Designing a nanobody against a BrnT family toxin

A tryptophan on a short helix is the landmark of this site on the target, a bacterial BrnT family toxin. Beside it lie a glutamate and a strand whose backbone offers hydrogen bonds. All structures and binding effects described here are predicted by computation, and none is measured.

Target sequence: MYDWDDAKREWTLETRGLDFADMDRFDWESALVANDGRADYGEVRFVAIGLLDGETCVVCYTHRGAGIRIISLRKASRKERNLYHGT

Starting nanobody: QVQLVESGGGLVQTGDSLRLSCAASGRTSDIFSMGWFRQAPGKERELVAAIIVFLGRTYYADFAKGRFTISRDNAKNMLYLRMSSLKPEDTAVYYCAANLAGRGVLRVGDVDYWGQGTQVTVSS

Predicted structure:
């Protein structure tokens, strides 16, 4: 159900220690989703704050067909963790 | 814009089954979650069941577990709620709901689009 750019996946793993393929374990049920506020020419981006293996992470994605395309994955900032836990 | 139209409500007897339908139209490709809420007279609107659309993952309120089934036909943009073993306590207006943002469990405050509701009345 997930798609991504392979080079971006490899870069993210090397530089951040996070793998797009691990999104199978992301807790979407508890996640907090917001519209990113930017559109990529006819395509709306979304941001989700949620748990991946107990770590609060932020994923940027778009809807593609019946699934989603992962654009980026990173650890949440202090402010983002506070938003996730305090809402 | 998304429009949601419910159907399938009515008067049934205790123990009966009923299937509610919700037709979604408009810009439906960006929906995160869809679900069913209900509101009995004098009570607050409460979640019955929800589905995270791109995963097909479902979740249910405690009172619905084992009796209700939420499902979605992506090709037709239809959401369903199959209710079985109905009780008088299930009498309520049932609302289809959808969000683009908010929590995956879909809370009243996270709903971006509501249907007009369909009445379900369960007689003893």

Residues are numbered sequentially along each chain, with no antibody scheme. Two of the nanobody's binding loops, CDR1 and CDR2, gather around that tryptophan, Trp28, while CDR3 follows the target from Glu29 to Ala34. Each candidate makes one edit to the incumbent, the best nanobody so far.

1. Q: What does histidine in place of Phe54 do, where the CDR2 ring rests against target Trp28, Gly67 and Ile68? A: Computed binding goes down, and no reliable pose emerges. The smaller, more polar ring probably suits this hydrophobic patch less well.

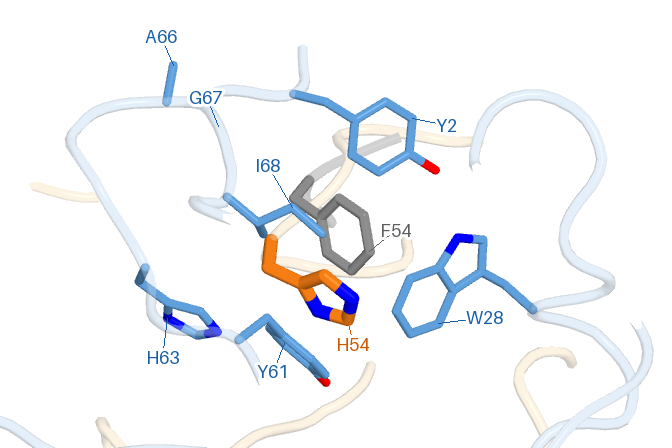
Histidine (orange) in place of Phe54 (gray), with target residues in blue, including Trp28, Gly67 and Ile68. Here and below, any dashes link polar atoms that lie close in one sampled model; the text goes by what most predictions agree on, which may be fewer bonds.

2. Q: In CDR3, Arg103 touches target Leu32 and hydrogen-bonds to Thr87 and the backbones of Ser30 and Tyr84. How does isoleucine in its place fare? A: Predicted affinity is lower. The new contacts are uncertain, but isoleucine's side chain cannot form hydrogen bonds, a likely cost.

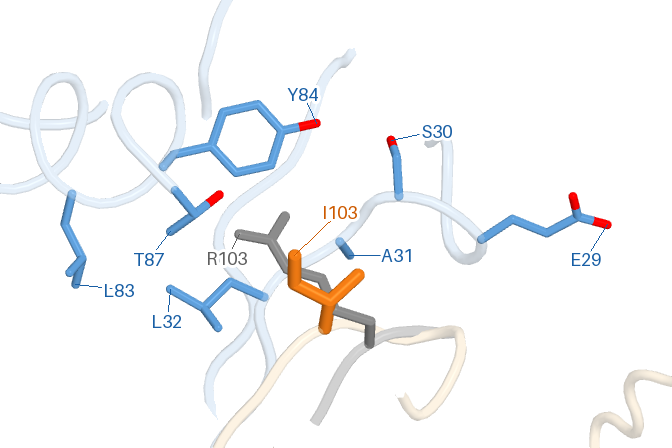
Isoleucine in place of Arg103, with target Ser30, Leu32, Tyr84 and Thr87.

3. Q: What about arginine in place of Gly104, whose CDR3 backbone hydrogen-bonds to that of target Glu29 and Ala31? A: The edit is expected to reduce affinity. The nanobody cannot be placed confidently, perhaps because this close backbone approach needs glycine's small size and flexibility.

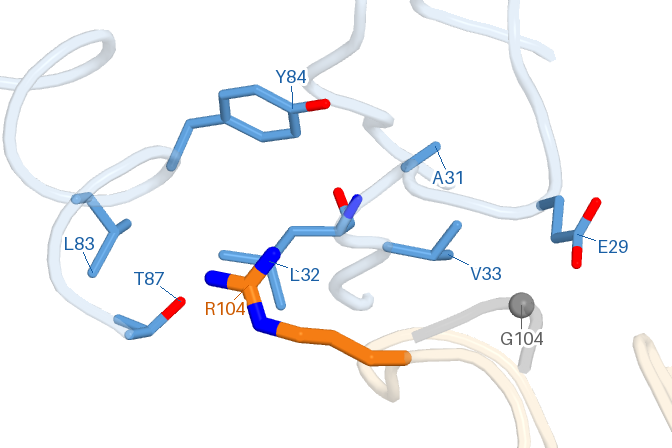
Arginine in place of Gly104, overlaid on the earlier pose, with target Glu29 and Ala31.

4. Q: How does arginine in place of Phe54 fare at the contact with target Trp28, Gly67 and Ile68? A: Predicted binding is weaker, with no dependable pose. A flexible, charged side chain is presumably a poor substitute for a nonpolar ring here.

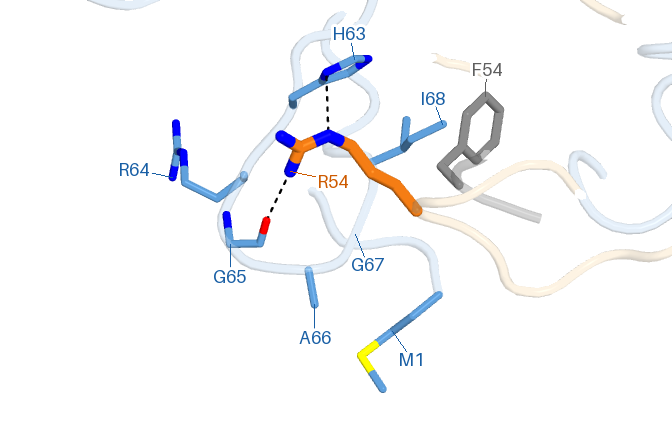
Arginine in place of Phe54, with target His63, Gly67 and Ile68.

5. Q: What follows from lysine in place of Arg103, which reaches target Ser30, Leu32, Tyr84 and Thr87? A: This candidate scores below the incumbent, and its placement is unclear. Positive charge alone seems insufficient, since lysine keeps it but lacks arginine's broad fan of hydrogen-bond donors.

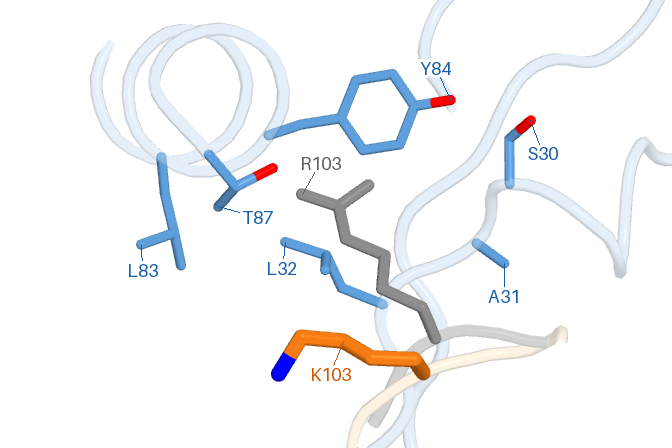
Lysine in place of Arg103, with target Ser30, Leu32, Tyr84 and Thr87.

6. Q: Leu55 of CDR2 lies against target Trp28. What happens with arginine in its place? A: Computed binding goes down. No trustworthy pose is available, but the tryptophan may be better served by a compact, nonpolar neighbour.

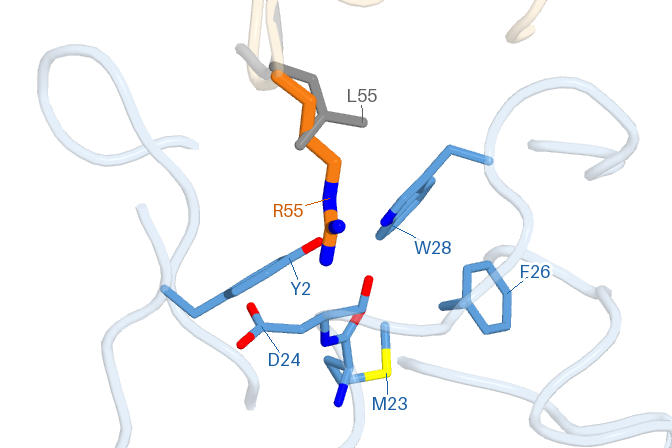
Arginine in place of Leu55, overlaid on the earlier pose, with target Phe26 and Trp28.

7. Q: What does serine in place of Phe32 do to the CDR1 contact with target Trp28 and Val33? A: Predicted affinity is lower and the binding geometry is unresolved. A small hydroxyl side chain probably leaves these hydrophobic residues poorly covered.

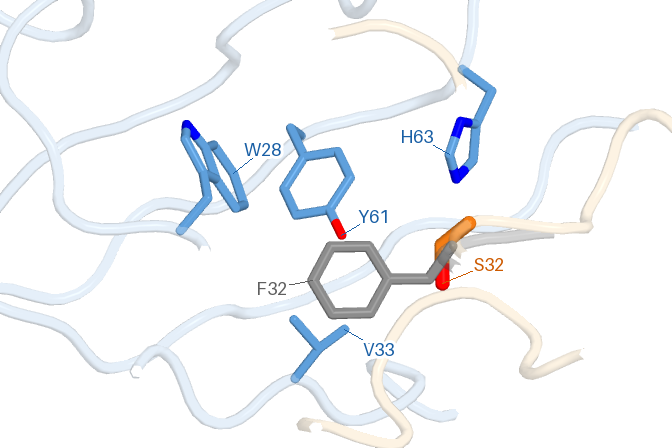
Serine in place of Phe32, overlaid on the earlier pose, with target Trp28 and Val33.

8. Q: And valine in place of Phe32, beside the same target Trp28 and Val33? A: Predicted binding is weaker, again without a reliable pose. Valine is nonpolar too, so the position appears to need the ring's reach or flat face as well.

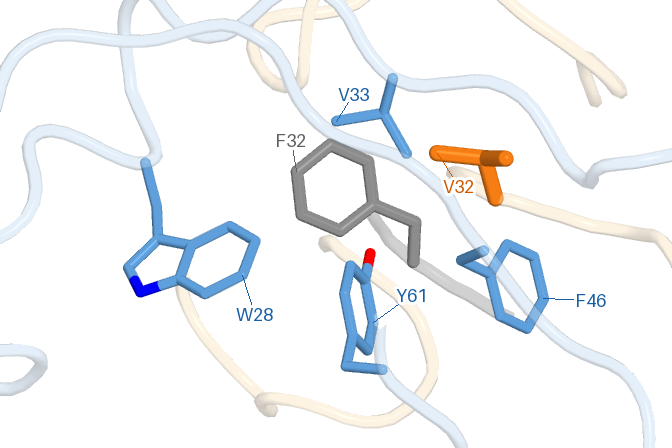
Valine in place of Phe32, with target Trp28, Val33 and Phe46.

9. Q: Leu100 of CDR3 only grazes target Val33 and Phe46. How does glutamate in its place fare? A: Computed binding goes up, and this candidate becomes the incumbent. Glu100 settles against target Phe46, while nanobody Arg57 gains contact and a salt bridge with target Glu29. The benefit may therefore be partly indirect, arising from a small adjustment across the interface.

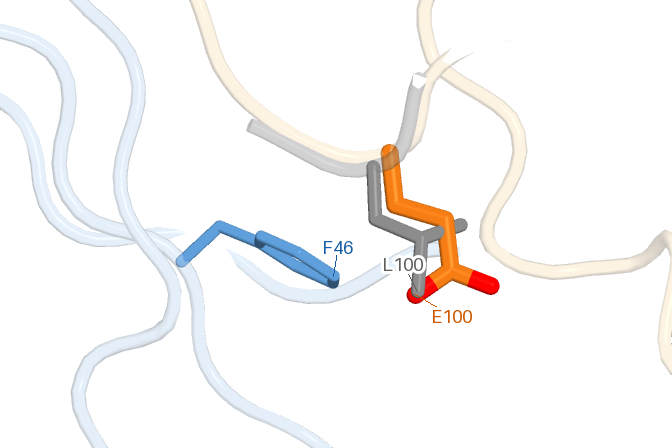
Glutamate in place of Leu100, with target Phe46.

10. Q: What comes of leucine in place of Gly102, a CDR3 residue hydrogen-bonded backbone to backbone with target Val33? A: Predicted affinity is far lower, and no convincing pose is found. A bulky side chain plausibly holds the two backbones apart.

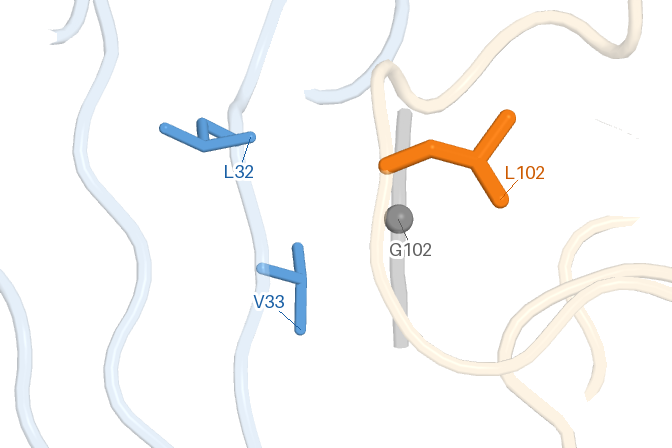
Leucine in place of Gly102, with target Leu32 and Val33.

11. Q: Asp30 of CDR1 sits against target Phe46 and His63. What does asparagine in its place do? A: It is expected to enhance affinity, and the edit is carried forward. Asn30 touches the same residues, so the contacts do not explain the gain. A neutral amide may be easier to bury beside Phe46 than a charged carboxylate.

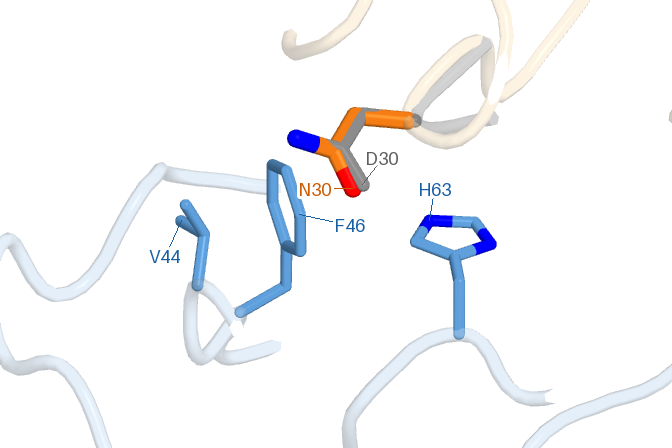
Asparagine in place of Asp30, with target Val44, Phe46 and His63.

12. Q: What about leucine in place of Tyr59, a CDR2 residue that now only brushes target Glu29? A: Predicted binding is stronger, making this the new incumbent. Leu59 makes fuller contact with that glutamate, although nanobody Arg103 loses its hydrogen bond to the backbone of target Ser30. The smaller side chain may fit this spot more comfortably.

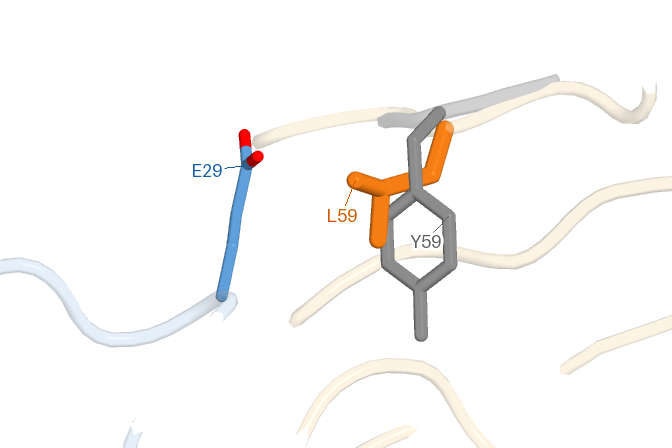
Leucine in place of Tyr59, with target Glu29.

13. Q: Phe54 still meets target Trp28, Gly67 and Ile68. How does tyrosine in its place fare? A: Computed binding goes down sharply, leaving no dependable pose. Tyrosine adds only a hydroxyl, which suggests that the patch lacks either room or a polar partner for it.

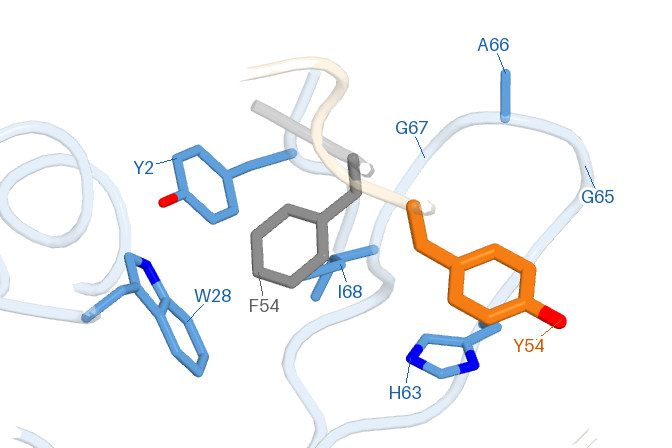
Tyrosine in place of Phe54, with target Trp28, Gly67 and Ile68.

14. Q: What does histidine in place of Ala101 do, where CDR3 touches target Val33 and Ala34? A: The candidate scores below the incumbent. His101 contacts target Ala34, Asn35 and Phe46, while nanobody Glu100 loses Phe46. Nanobody Arg103 regains its bond to target Ser30 and leans on Tyr84, and nanobody Gly104 switches its backbone bond from target Ala31 to Glu29. The larger ring seems to nudge the loop into a less favourable fit.

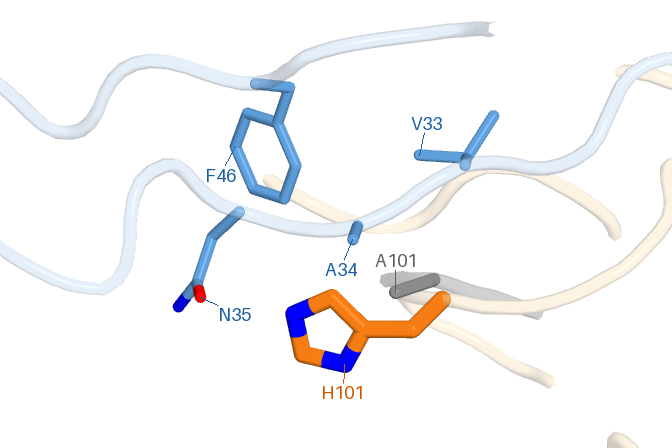
Histidine in place of Ala101, with target Val33, Ala34, Asn35 and Phe46.

15. Q: Arg103 now lies along target Leu32 and hydrogen-bonds to the backbones of Leu83 and Tyr84. What happens with glycine in its place? A: Predicted binding is much weaker. The pose shifts, with Gly103 only skimming target Trp28, Glu29, Ala31, Val33 and Tyr61. Nanobody Asn30 loses target Phe46 and His63, and nanobody Phe32 trades target Val33 for Tyr61, His63 and Ile68. Arginine apparently helps fix the orientation of the whole binder.

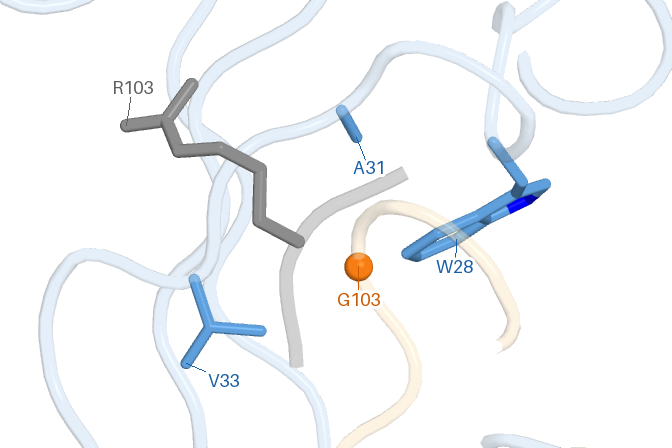
Glycine in place of Arg103, the old binder overlaid on the new pose, with target Trp28, Ala31 and Val33.

16. Q: How does histidine in place of Phe54 fare in the current incumbent, against target Trp28, Gly67 and Ile68? A: Predicted affinity is far lower, and the pose is uncertain. The edits adopted elsewhere do not seem to relax the preference for a nonpolar ring.

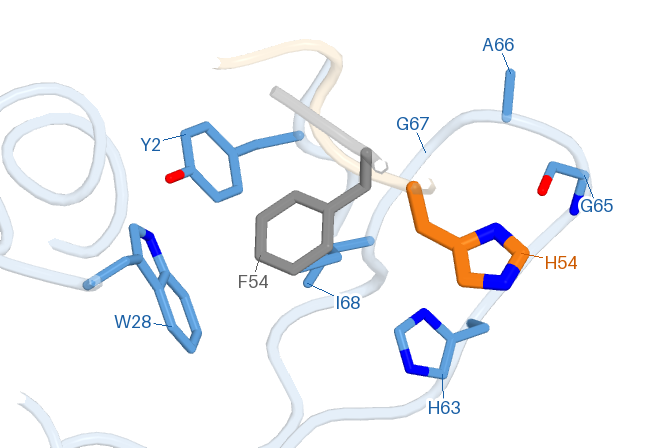
Histidine in place of Phe54, with target Trp28, His63, Gly67 and Ile68.

17. Q: Arg57 of CDR2 touches target Glu29 and forms a salt bridge with it. What does isoleucine in its place do? A: The edit is expected to reduce affinity greatly. No reliable complex emerges, and loss of the charge pairing is the likeliest reason.

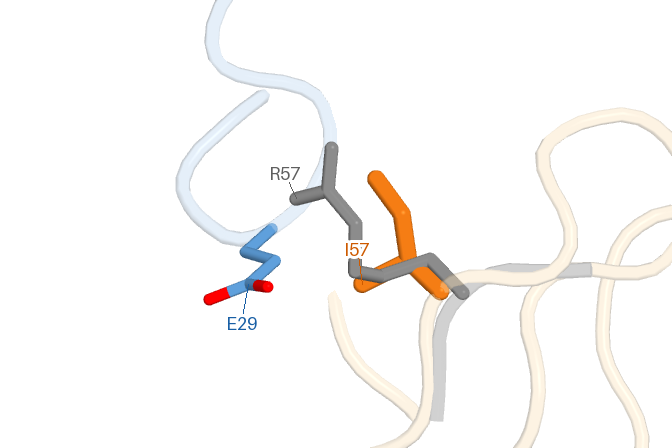
Isoleucine in place of Arg57, overlaid on the earlier pose, with target Glu29.

18. Q: What about serine in place of Ala101, next to target Val33 and Ala34? A: Computed binding goes down. Ser101 exchanges those contacts for a hydrogen bond to the backbone of target Asn35. As with histidine, nanobody Arg103 regains target Ser30, and nanobody Gly104 switches from target Ala31 to Glu29. The new bonds probably fail to repay the loss of alanine's snug nonpolar fit.

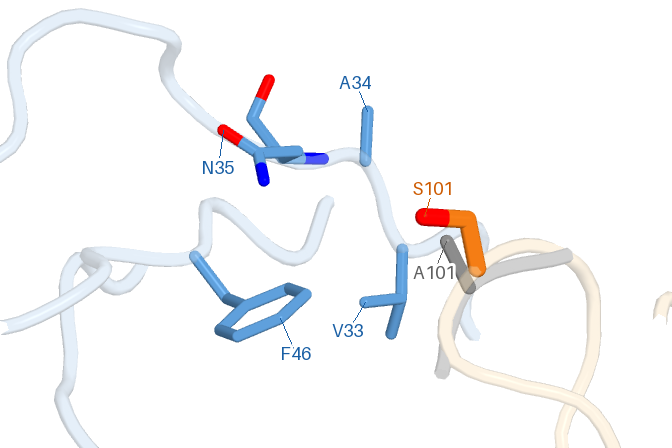
Serine in place of Ala101, with target Val33, Ala34 and Asn35.

The best design is candidate 12, which carries glutamate in place of Leu100, asparagine in place of Asp30 and leucine in place of Tyr59. Its predicted binding is much stronger than that of the starting nanobody, and its interface is modelled with moderate confidence.

Final nanobody: QVQLVESGGGLVQTGDSLRLSCAASGRTSNIFSMGWFRQAPGKERELVAAIIVFLGRTLYADFAKGRFTISRDNAKNMLYLRMSSLKPEDTAVYYCAANEAGRGVLRVGDVDYWGQGTQVTVSS

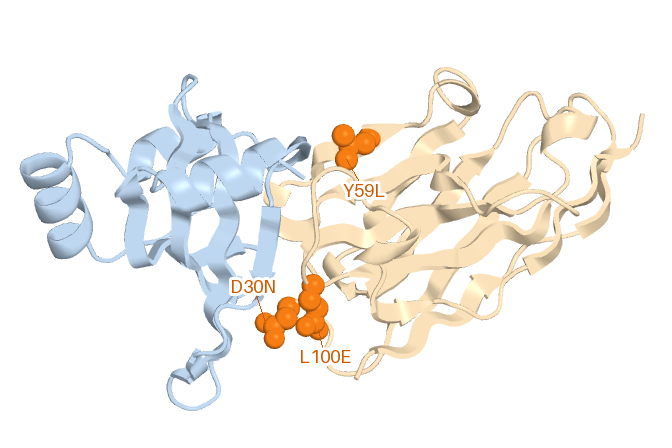
The final complex, with the target pale blue, the nanobody pale orange and side chains that differ from the start as orange spheres.

The predictions favour a binder that surrounds target Trp28 with nonpolar side chains, here Phe32, Ile52, Phe54 and Leu55. Beside target Glu29, they favour arginine at binder position 57 for a salt bridge and leucine at 59 for close contact. Near target Phe46, they prefer the binder's Asn30 to aspartate and its Glu100 to leucine.

In CDR3, they favour small residues, Ala101, Gly102 and Gly104, which probably let the loop pair its backbone with the target's, together with Arg103 reaching the backbones of target Leu83 and Tyr84. On the binder, they argue against shrinking Phe32, adding polarity at 54 (even one hydroxyl) or charge at 55, enlarging those small CDR3 residues, and replacing Arg57 or Arg103, the latter even with lysine.